The target is the Protein NO VEIN C-terminal domain-containing protein from Flavobacterium rivuli.

Target sequence: MGDQKMTEDKAVLLLVNYLENRGWKIDGYCLGQTKGCDITANKNFENIKIEVKGSRAGDLSPTRKRKYFDRGQIKTHFGRAIVKILEDKYKNPACRVAIAHPFDNDIISAIGHLIPFLKKLEIEHFWIYEDGKIEHIC

Starting nanobody, numbered sequentially along the chain: QVQLQESGGGLVQAGGSLRLSCAASGSSVSKSLMTWYRQAPGKQREWVATMTISGVIKYASSVEGRFTLSRDNAKNTVYLQMNSLKPEDTAVYYCNLLRLDSEYWGQGTQVTVSS

This is the structural model for those sequences.
């Protein structure tokens, strides 16, 4: 039993589980990190790199602060993820790139309307539901 | 009905070793993402180690180098070998199985490390 909002670690585990169940081989992932972490995987000669975000701070430092991200933090994290992903595309144009978020109201309100623009940048998106359902937007 | 049964906990002096077991029934550990968590009194549950379906293992930095996660598919069991135990490793250790869209928890096993 946890909080109503998903940590980054939980989001990573749910997405790793989803990918493996669909035939992806996991090349890398990380948990318990204070810095950003990517899931890397391969399937059928394709590679994907996914920047995973949580709805709240991870377990390492429950905190000096309240545990949920506010609207401004969500937007800032999203902007940083886009910059990082574009740098990753520059370094390896053949690799698919994606951003993943928990499906929750604060994230949807803050950046949900921006998700469709990721397709124009060839950035894929995953919505991660608390029950483990994954919505993949290519 | 997936059931997880942890065992192997107990009282041990600092520097000692324990091996925890998580025996699964109703689902195969070889087709599941297996995770150990721990929770000390008054603290939030914390991630310890994960093994993916394909066997990619990751550890929390606080236990890396001391703990080893392994899997015996024939016995449908995962193990957490805990060496060089410290008082701060004292906690209830929980096994977690994630398969498809379903998550299952064991009841936990107590590990107590005395100075």

Every structure and binding effect described here is a computed prediction, not a measurement.

Problem. The starting nanobody is the first reference. What does Ser54→Pro do in its CDR2?

Solution. Predicted affinity decreases sharply, so Ser54 stays. Serine hydrogen-bonds to target Glu20 through both backbone and side chain, whereas the mutant has no reliable pose. Proline lacks a hydroxyl and a backbone NH, which probably costs both bonds.

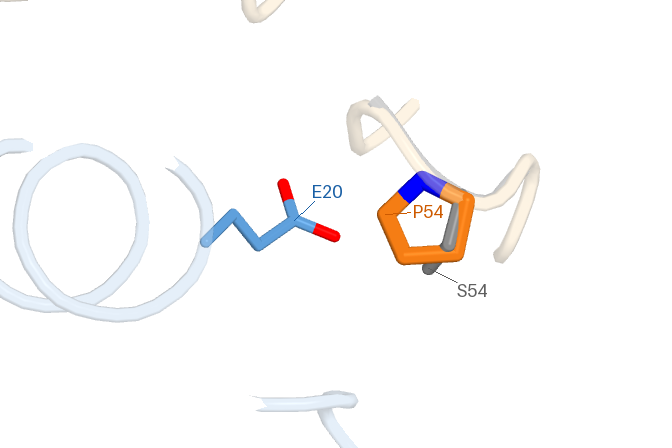
Ser54→Pro overlaid on the reference pose near Glu20, with the old side chain gray, the new one orange and target residues blue. Only one of the repeated predictions is pictured each time, with dashes for its possible hydrogen bonds; the discussion ignores those that don't recur across predictions.

Problem. How does Asp101→Leu in CDR3 compare with the reference?

Solution. Predicted affinity increases, and this mutant becomes the reference. Aspartate only grazes target Asp131, while leucine rests against target Gly132 and Lys133. Added nonpolar contact and relief from a nearby like charge may both help.

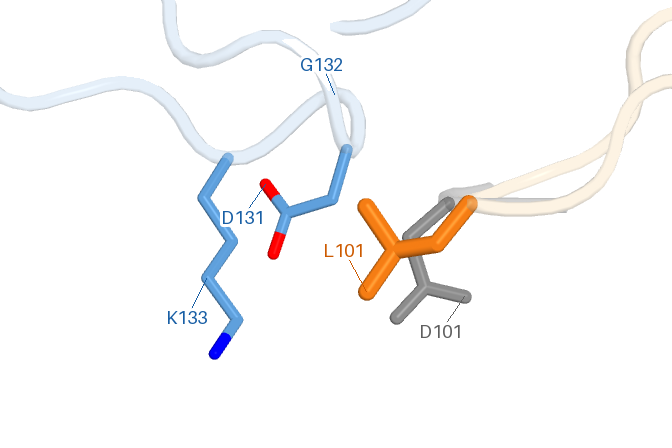
Asp101→Leu with target Asp131, Gly132 and Lys133.

Problem. What follows from Thr52→Pro/Ile53→Gln in CDR2?

Solution. The mutant is more likely to bind, by the model, and both changes are kept. Proline gives up threonine's hydrogen bond to target Glu20 but still contacts Val16 and Tyr29. Glutamine preserves isoleucine's Glu20 contacts and adds a hydrogen bond to target Asn21. The backbone of binder Gly55 now bonds to Glu20 too. This mutant alone cannot apportion the credit.

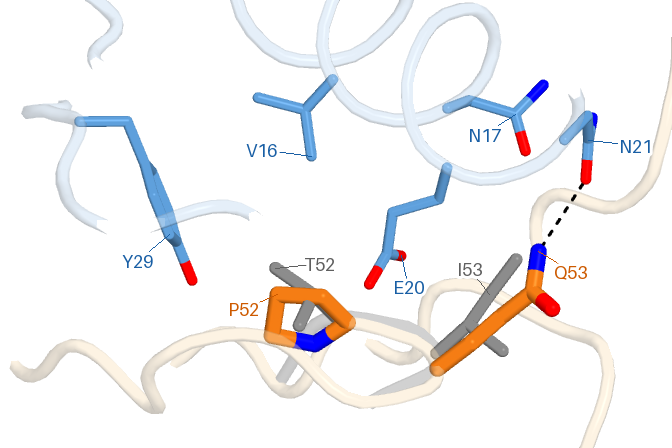
Thr52→Pro/Ile53→Gln with target Val16, Asn17, Glu20, Asn21 and Tyr29.

Problem. What happens with Pro52→Arg?

Solution. Predicted affinity drops steeply, and proline stays. The model cannot place the mutant with confidence. Although arginine could in principle pair with target Glu20, it is probably too long for proline's space against target Val16 and Tyr29.

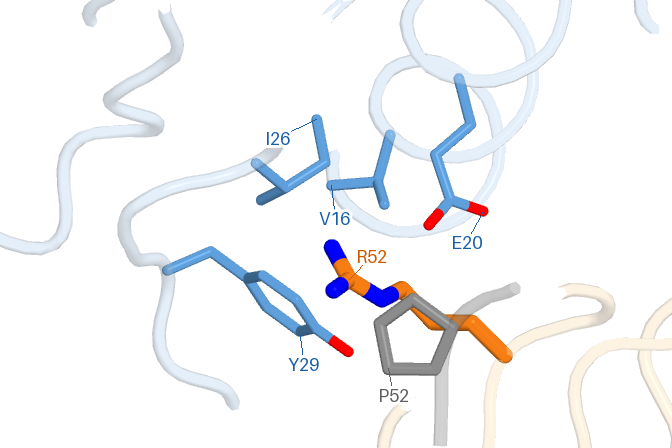
Pro52→Arg with target Val16, Glu20, Ile26 and Tyr29.

Problem. What about the reversion Pro52→Thr, with Gln53 still present?

Solution. Binding is less likely, by the model, so the reference stands. Threonine contacts target Val16 and Tyr29 and regains its Glu20 hydrogen bond, but binder Gly55 loses its own. Proline thus helps in this background, perhaps by shaping the loop so its backbone faces Glu20.

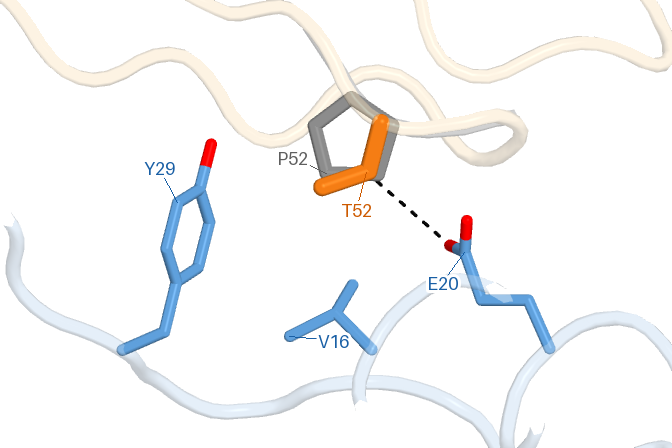
Pro52→Thr with target Val16, Glu20 and Tyr29.

Problem. How does Leu33→Asn/Pro52→Val, spanning CDR1 and CDR2, fare?

Solution. Predicted affinity decreases greatly, and neither change is kept. No dependable pose emerges. Leu33 lies against the target helix at Leu13, Val16 and Asn17, a largely nonpolar patch that asparagine may suit poorly. Valine also removes proline's constraint, so either change could be responsible.

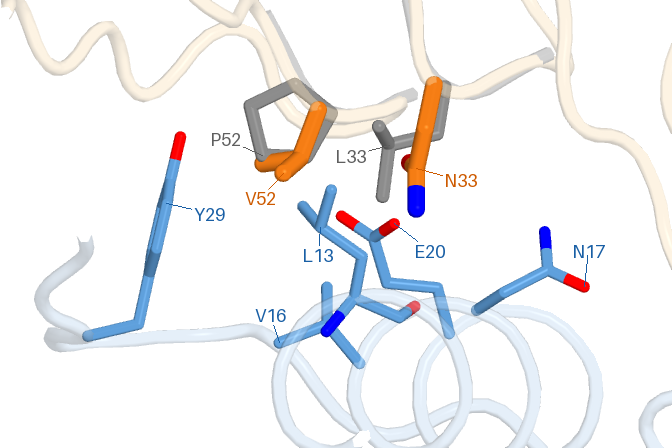
Leu33→Asn/Pro52→Val with target Leu13, Val16, Asn17, Glu20 and Tyr29.

Problem. What does Leu33→His do on its own?

Solution. The model finds binding far less likely, and Leu33 stays. The mutant's placement is uncertain. A flat, polar ring is probably a poor substitute for leucine against target Leu13 and Val16.

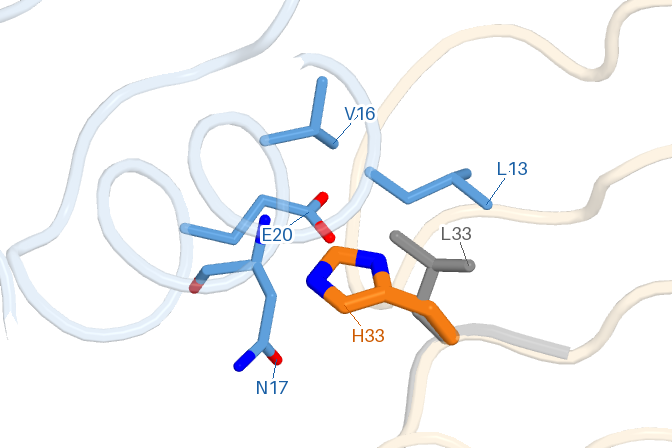
Leu33→His overlaid on the reference pose, with target Leu13, Val16, Asn17 and Glu20.

Problem. What is the effect of Ser54→Gln in CDR2?

Solution. Predicted affinity is essentially unchanged, and the reference keeps serine. Both residues bond to target Glu20 through the backbone, so a longer polar side chain appears tolerable here.

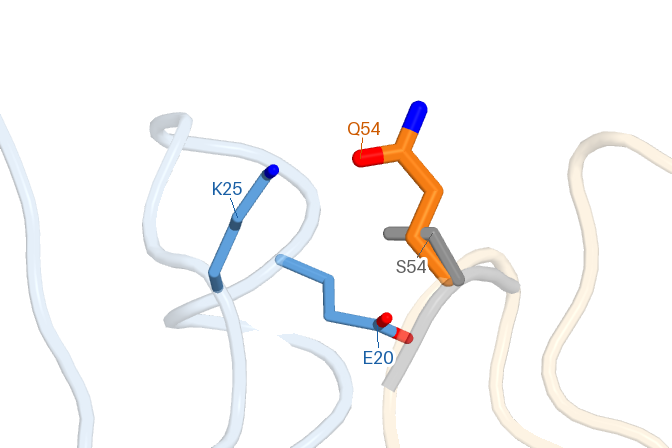
Ser54→Gln with target Glu20 and Lys25.

Problem. And Ser54→Ile?

Solution. Predicted affinity falls sharply, so serine again stays. The backbone bond to target Glu20 survives, leaving the loss unexplained by contacts. Since glutamine is tolerated, isoleucine's branching near the backbone or its nonpolar character is a likelier cause than size.

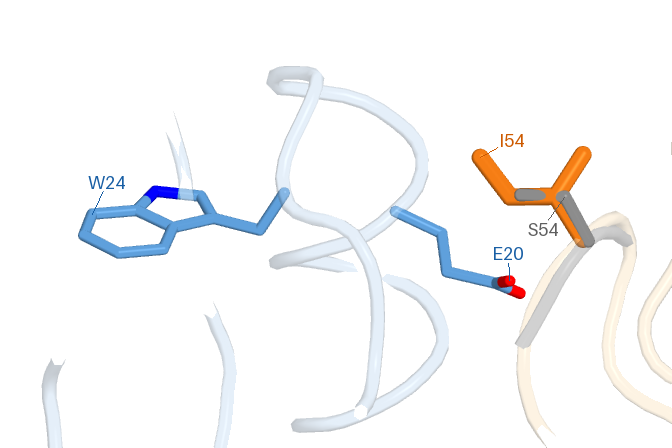
Ser54→Ile with target Glu20 and Trp24.

Problem. How does Leu33→Val in CDR1 compare?

Solution. This mutant is less likely to bind, by the model, and is set aside. Valine retains target Asn17 but loses Leu13 and Val16. New contacts from binder Thr50 to target Leu31 and binder Leu98 to target Leu13 evidently do not compensate. The position seems to need leucine's reach as well as its hydrophobicity.

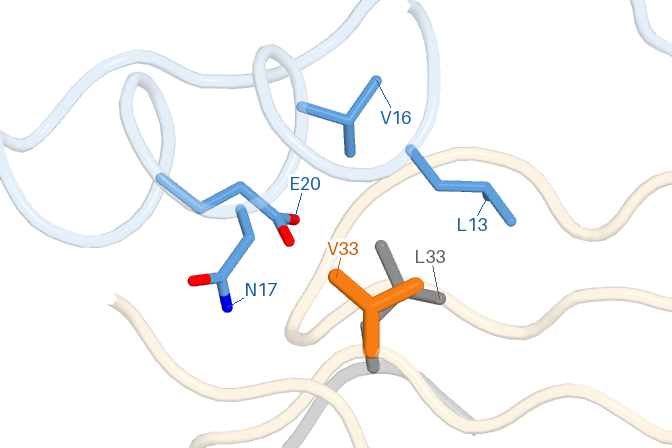
Leu33→Val with target Leu13, Val16, Asn17 and Glu20.

Problem. What does Thr35→Ser do in CDR1?

Solution. Predicted affinity decreases by a large margin, and Thr35 stays. Threonine only brushes target Leu13, and serine makes no lasting contact. So small a difference hardly explains the result, though the missing methyl group might support neighbouring binder side chains.

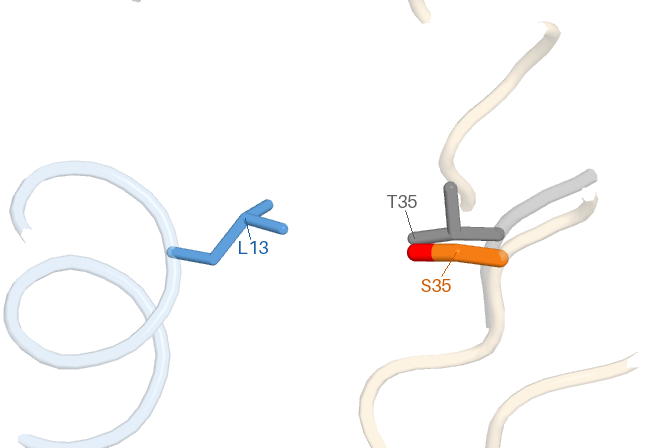
Thr35→Ser with target Leu13.

Problem. What comes of Ser28→Val, also in CDR1?

Solution. Binding becomes more likely, by the model, making this the new reference. Neither residue consistently touches the target, but binder Leu98 gains contact with target Leu13. The benefit is presumably indirect, perhaps through loop shape.

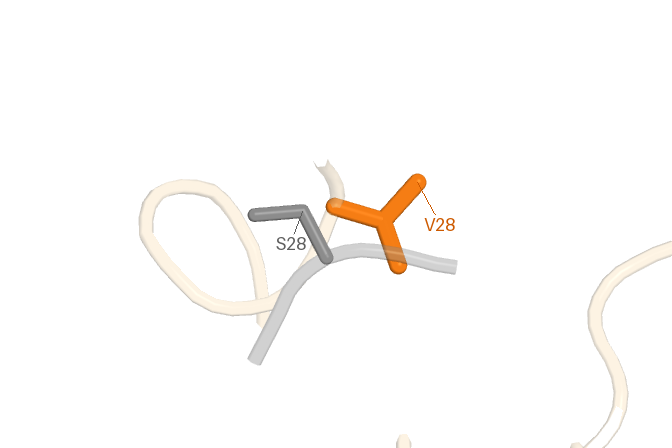
Ser28→Val, with no target residue close enough to be drawn.

Problem. How does Arg99→Tyr in CDR3 fare?

Solution. Predicted affinity stays about level, and the change is not adopted. Arginine's faint touch on target Asn17 disappears, as does a contact between binder Val56 and target Asp27. Neither appears to matter much.

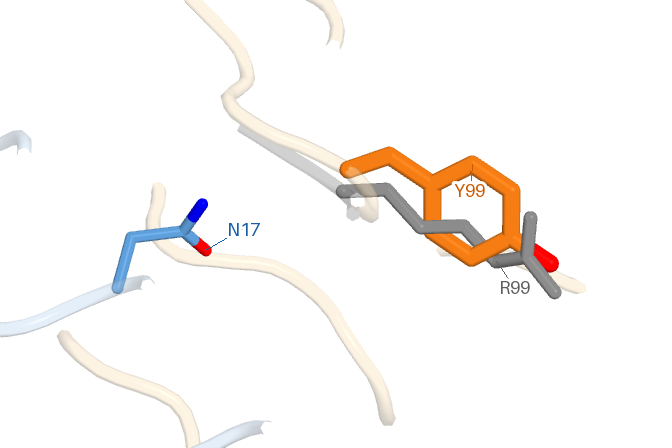
Arg99→Tyr with target Asn17.

Problem. What results from Met34→Val/Gly55→Asn/Leu100→Gly, one change in each CDR?

Solution. Predicted affinity increases, and all three enter the reference. Position 34 stays off the interface, position 55 loses its backbone bond to target Glu20, and Gly100 keeps leucine's backbone bond to target Asn17. Binder Ser54 now rests on target Ile26 and hydrogen-bonds to its backbone. Meanwhile, binder Pro52, Gln53 and Val56 lose their links to target Val16, Asn21 and Asp27, respectively. CDR2 seems to settle differently, but no single change can be credited.

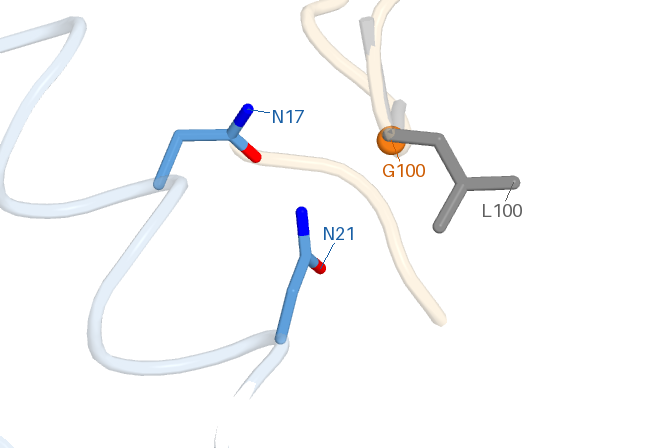
Leu100→Gly with target Asn17 and Asn21.

Problem. What do Pro52→Phe/Gln53→Arg/Leu98→Glu do across CDR2 and CDR3?

Solution. The mutant is much less likely to bind, by the model, and the reference holds. It has no trustworthy pose. In the reference, Pro52 meets target Tyr29, Gln53 meets Glu20, and Leu98 covers Leu13, Leu14 and Asn17. A charge against those leucines or extra bulk in CDR2 could be costly, but the effects cannot be separated.

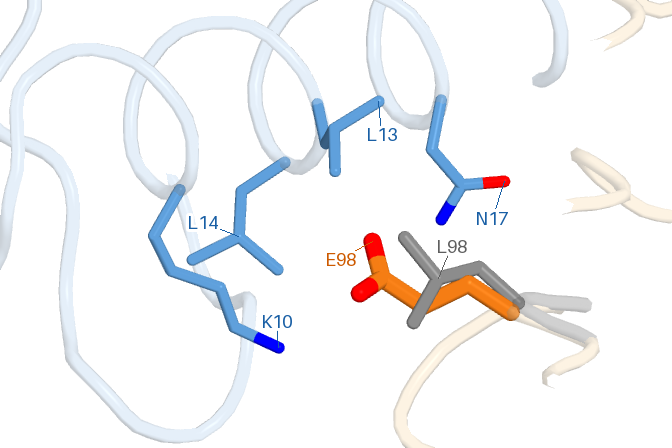
Leu98→Glu overlaid on the reference pose, with target Lys10, Leu13, Leu14 and Asn17.

Problem. What is the effect of Leu101→Gly in CDR3?

Solution. Predicted affinity decreases, so leucine stays. Glycine loses target Gly132 and Lys133 and merely skims Asp131, while binder Trp47 loses target Gly32. This suggests that leucine's earlier advantage over aspartate involves packing, beyond simply removing a charge.

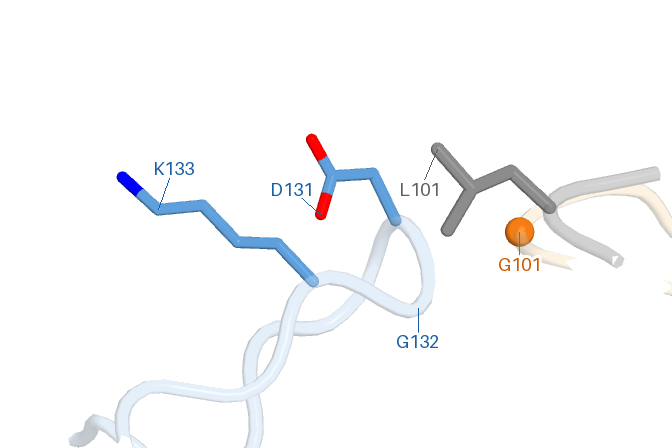
Leu101→Gly with target Asp131, Gly132 and Lys133.

Problem. How does Pro52→Gly in CDR2 compare?

Solution. The model rates binding as less likely, and proline remains. Glycine loses target Tyr29 and only grazes Glu20. Binder Thr50 also loses its packing and backbone bond with Tyr29, and Trp47 loses target Gly32, although Val56 picks up target Ile26 and Asp27. A more flexible loop may slip from its seat.

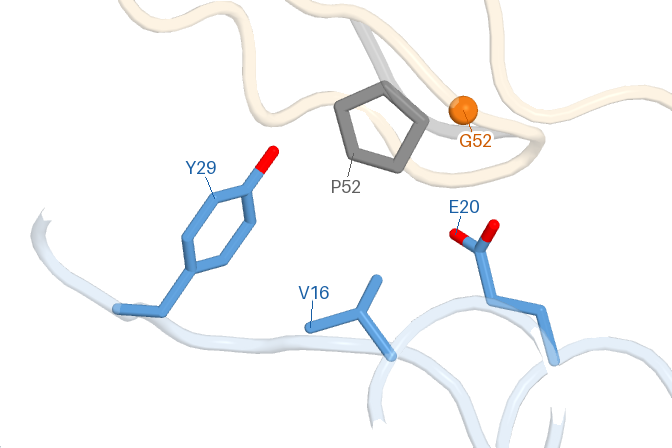
Pro52→Gly with target Val16, Glu20 and Tyr29.

Problem. What does Thr50→Asn do in CDR2?

Solution. Predicted affinity decreases, and Thr50 is retained. Asparagine keeps the contacts with target Tyr29 and Leu31 and adds a hydrogen bond to Tyr29, but loses Leu13. Binder Pro52 regains target Val16, while Trp47 loses Gly32. Threonine's nonpolar contact with Leu13 may be worth more than the extra bond.

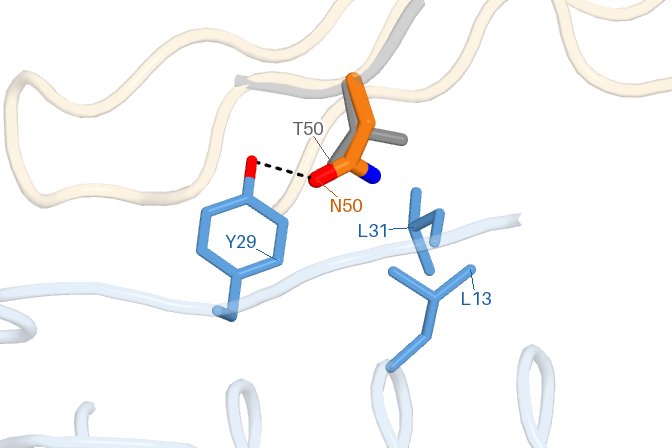
Thr50→Asn with target Leu13, Tyr29 and Leu31.

The best design carries Ser28→Val/Met34→Val/Thr52→Pro/Ile53→Gln/Gly55→Asn/Leu100→Gly/Asp101→Leu. The model places it confidently and finds it far more likely to bind than the starting nanobody.

Final sequence: QVQLQESGGGLVQAGGSLRLSCAASGSVVSKSLVTWYRQAPGKQREWVATMPQSNVIKYASSVEGRFTLSRDNAKNTVYLQMNSLKPEDTAVYYCNLLRGLSEYWGQGTQVTVSS

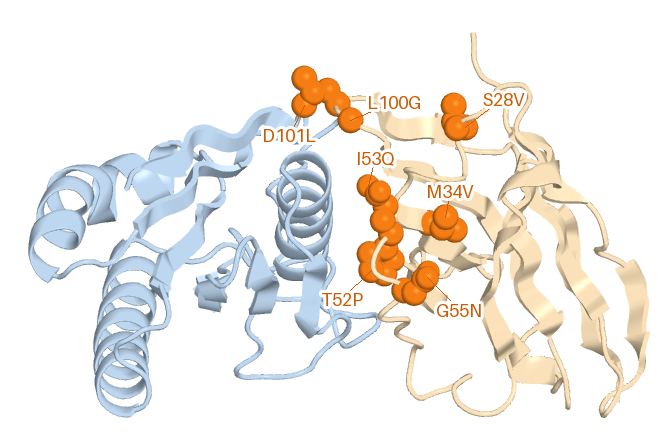
The whole final complex, with the target pale blue, the binder pale orange and side chains that differ from the start as orange spheres.

The predictions favor nonpolar cover for the target helix around Leu13, Leu14 and Val16, supplied by binder Leu33, Leu98 and Thr50, with threonine kept at 35. They favor rigid proline at 52, which joins binder Thr50, Val56 and Lys58 around target Tyr29. Binder Gln53 and Ser54 present their backbones to target Glu20, and position 54 does best with a polar side chain, serine or glutamine.

In CDR3, the favored design has leucine at 101 against target Gly132 and Lys133, a backbone bond from Gly100 to target Asn17, and a salt bridge from Glu103 to target Lys10. Framework Trp47 covers target Leu31 and Gly32, though it and Glu103 are never varied.

By the model, a binder should avoid shorter or polar residues at 33, serine at 35, asparagine at 50, arginine, glycine or threonine at 52, proline or isoleucine at 54, and aspartate or glycine at 101.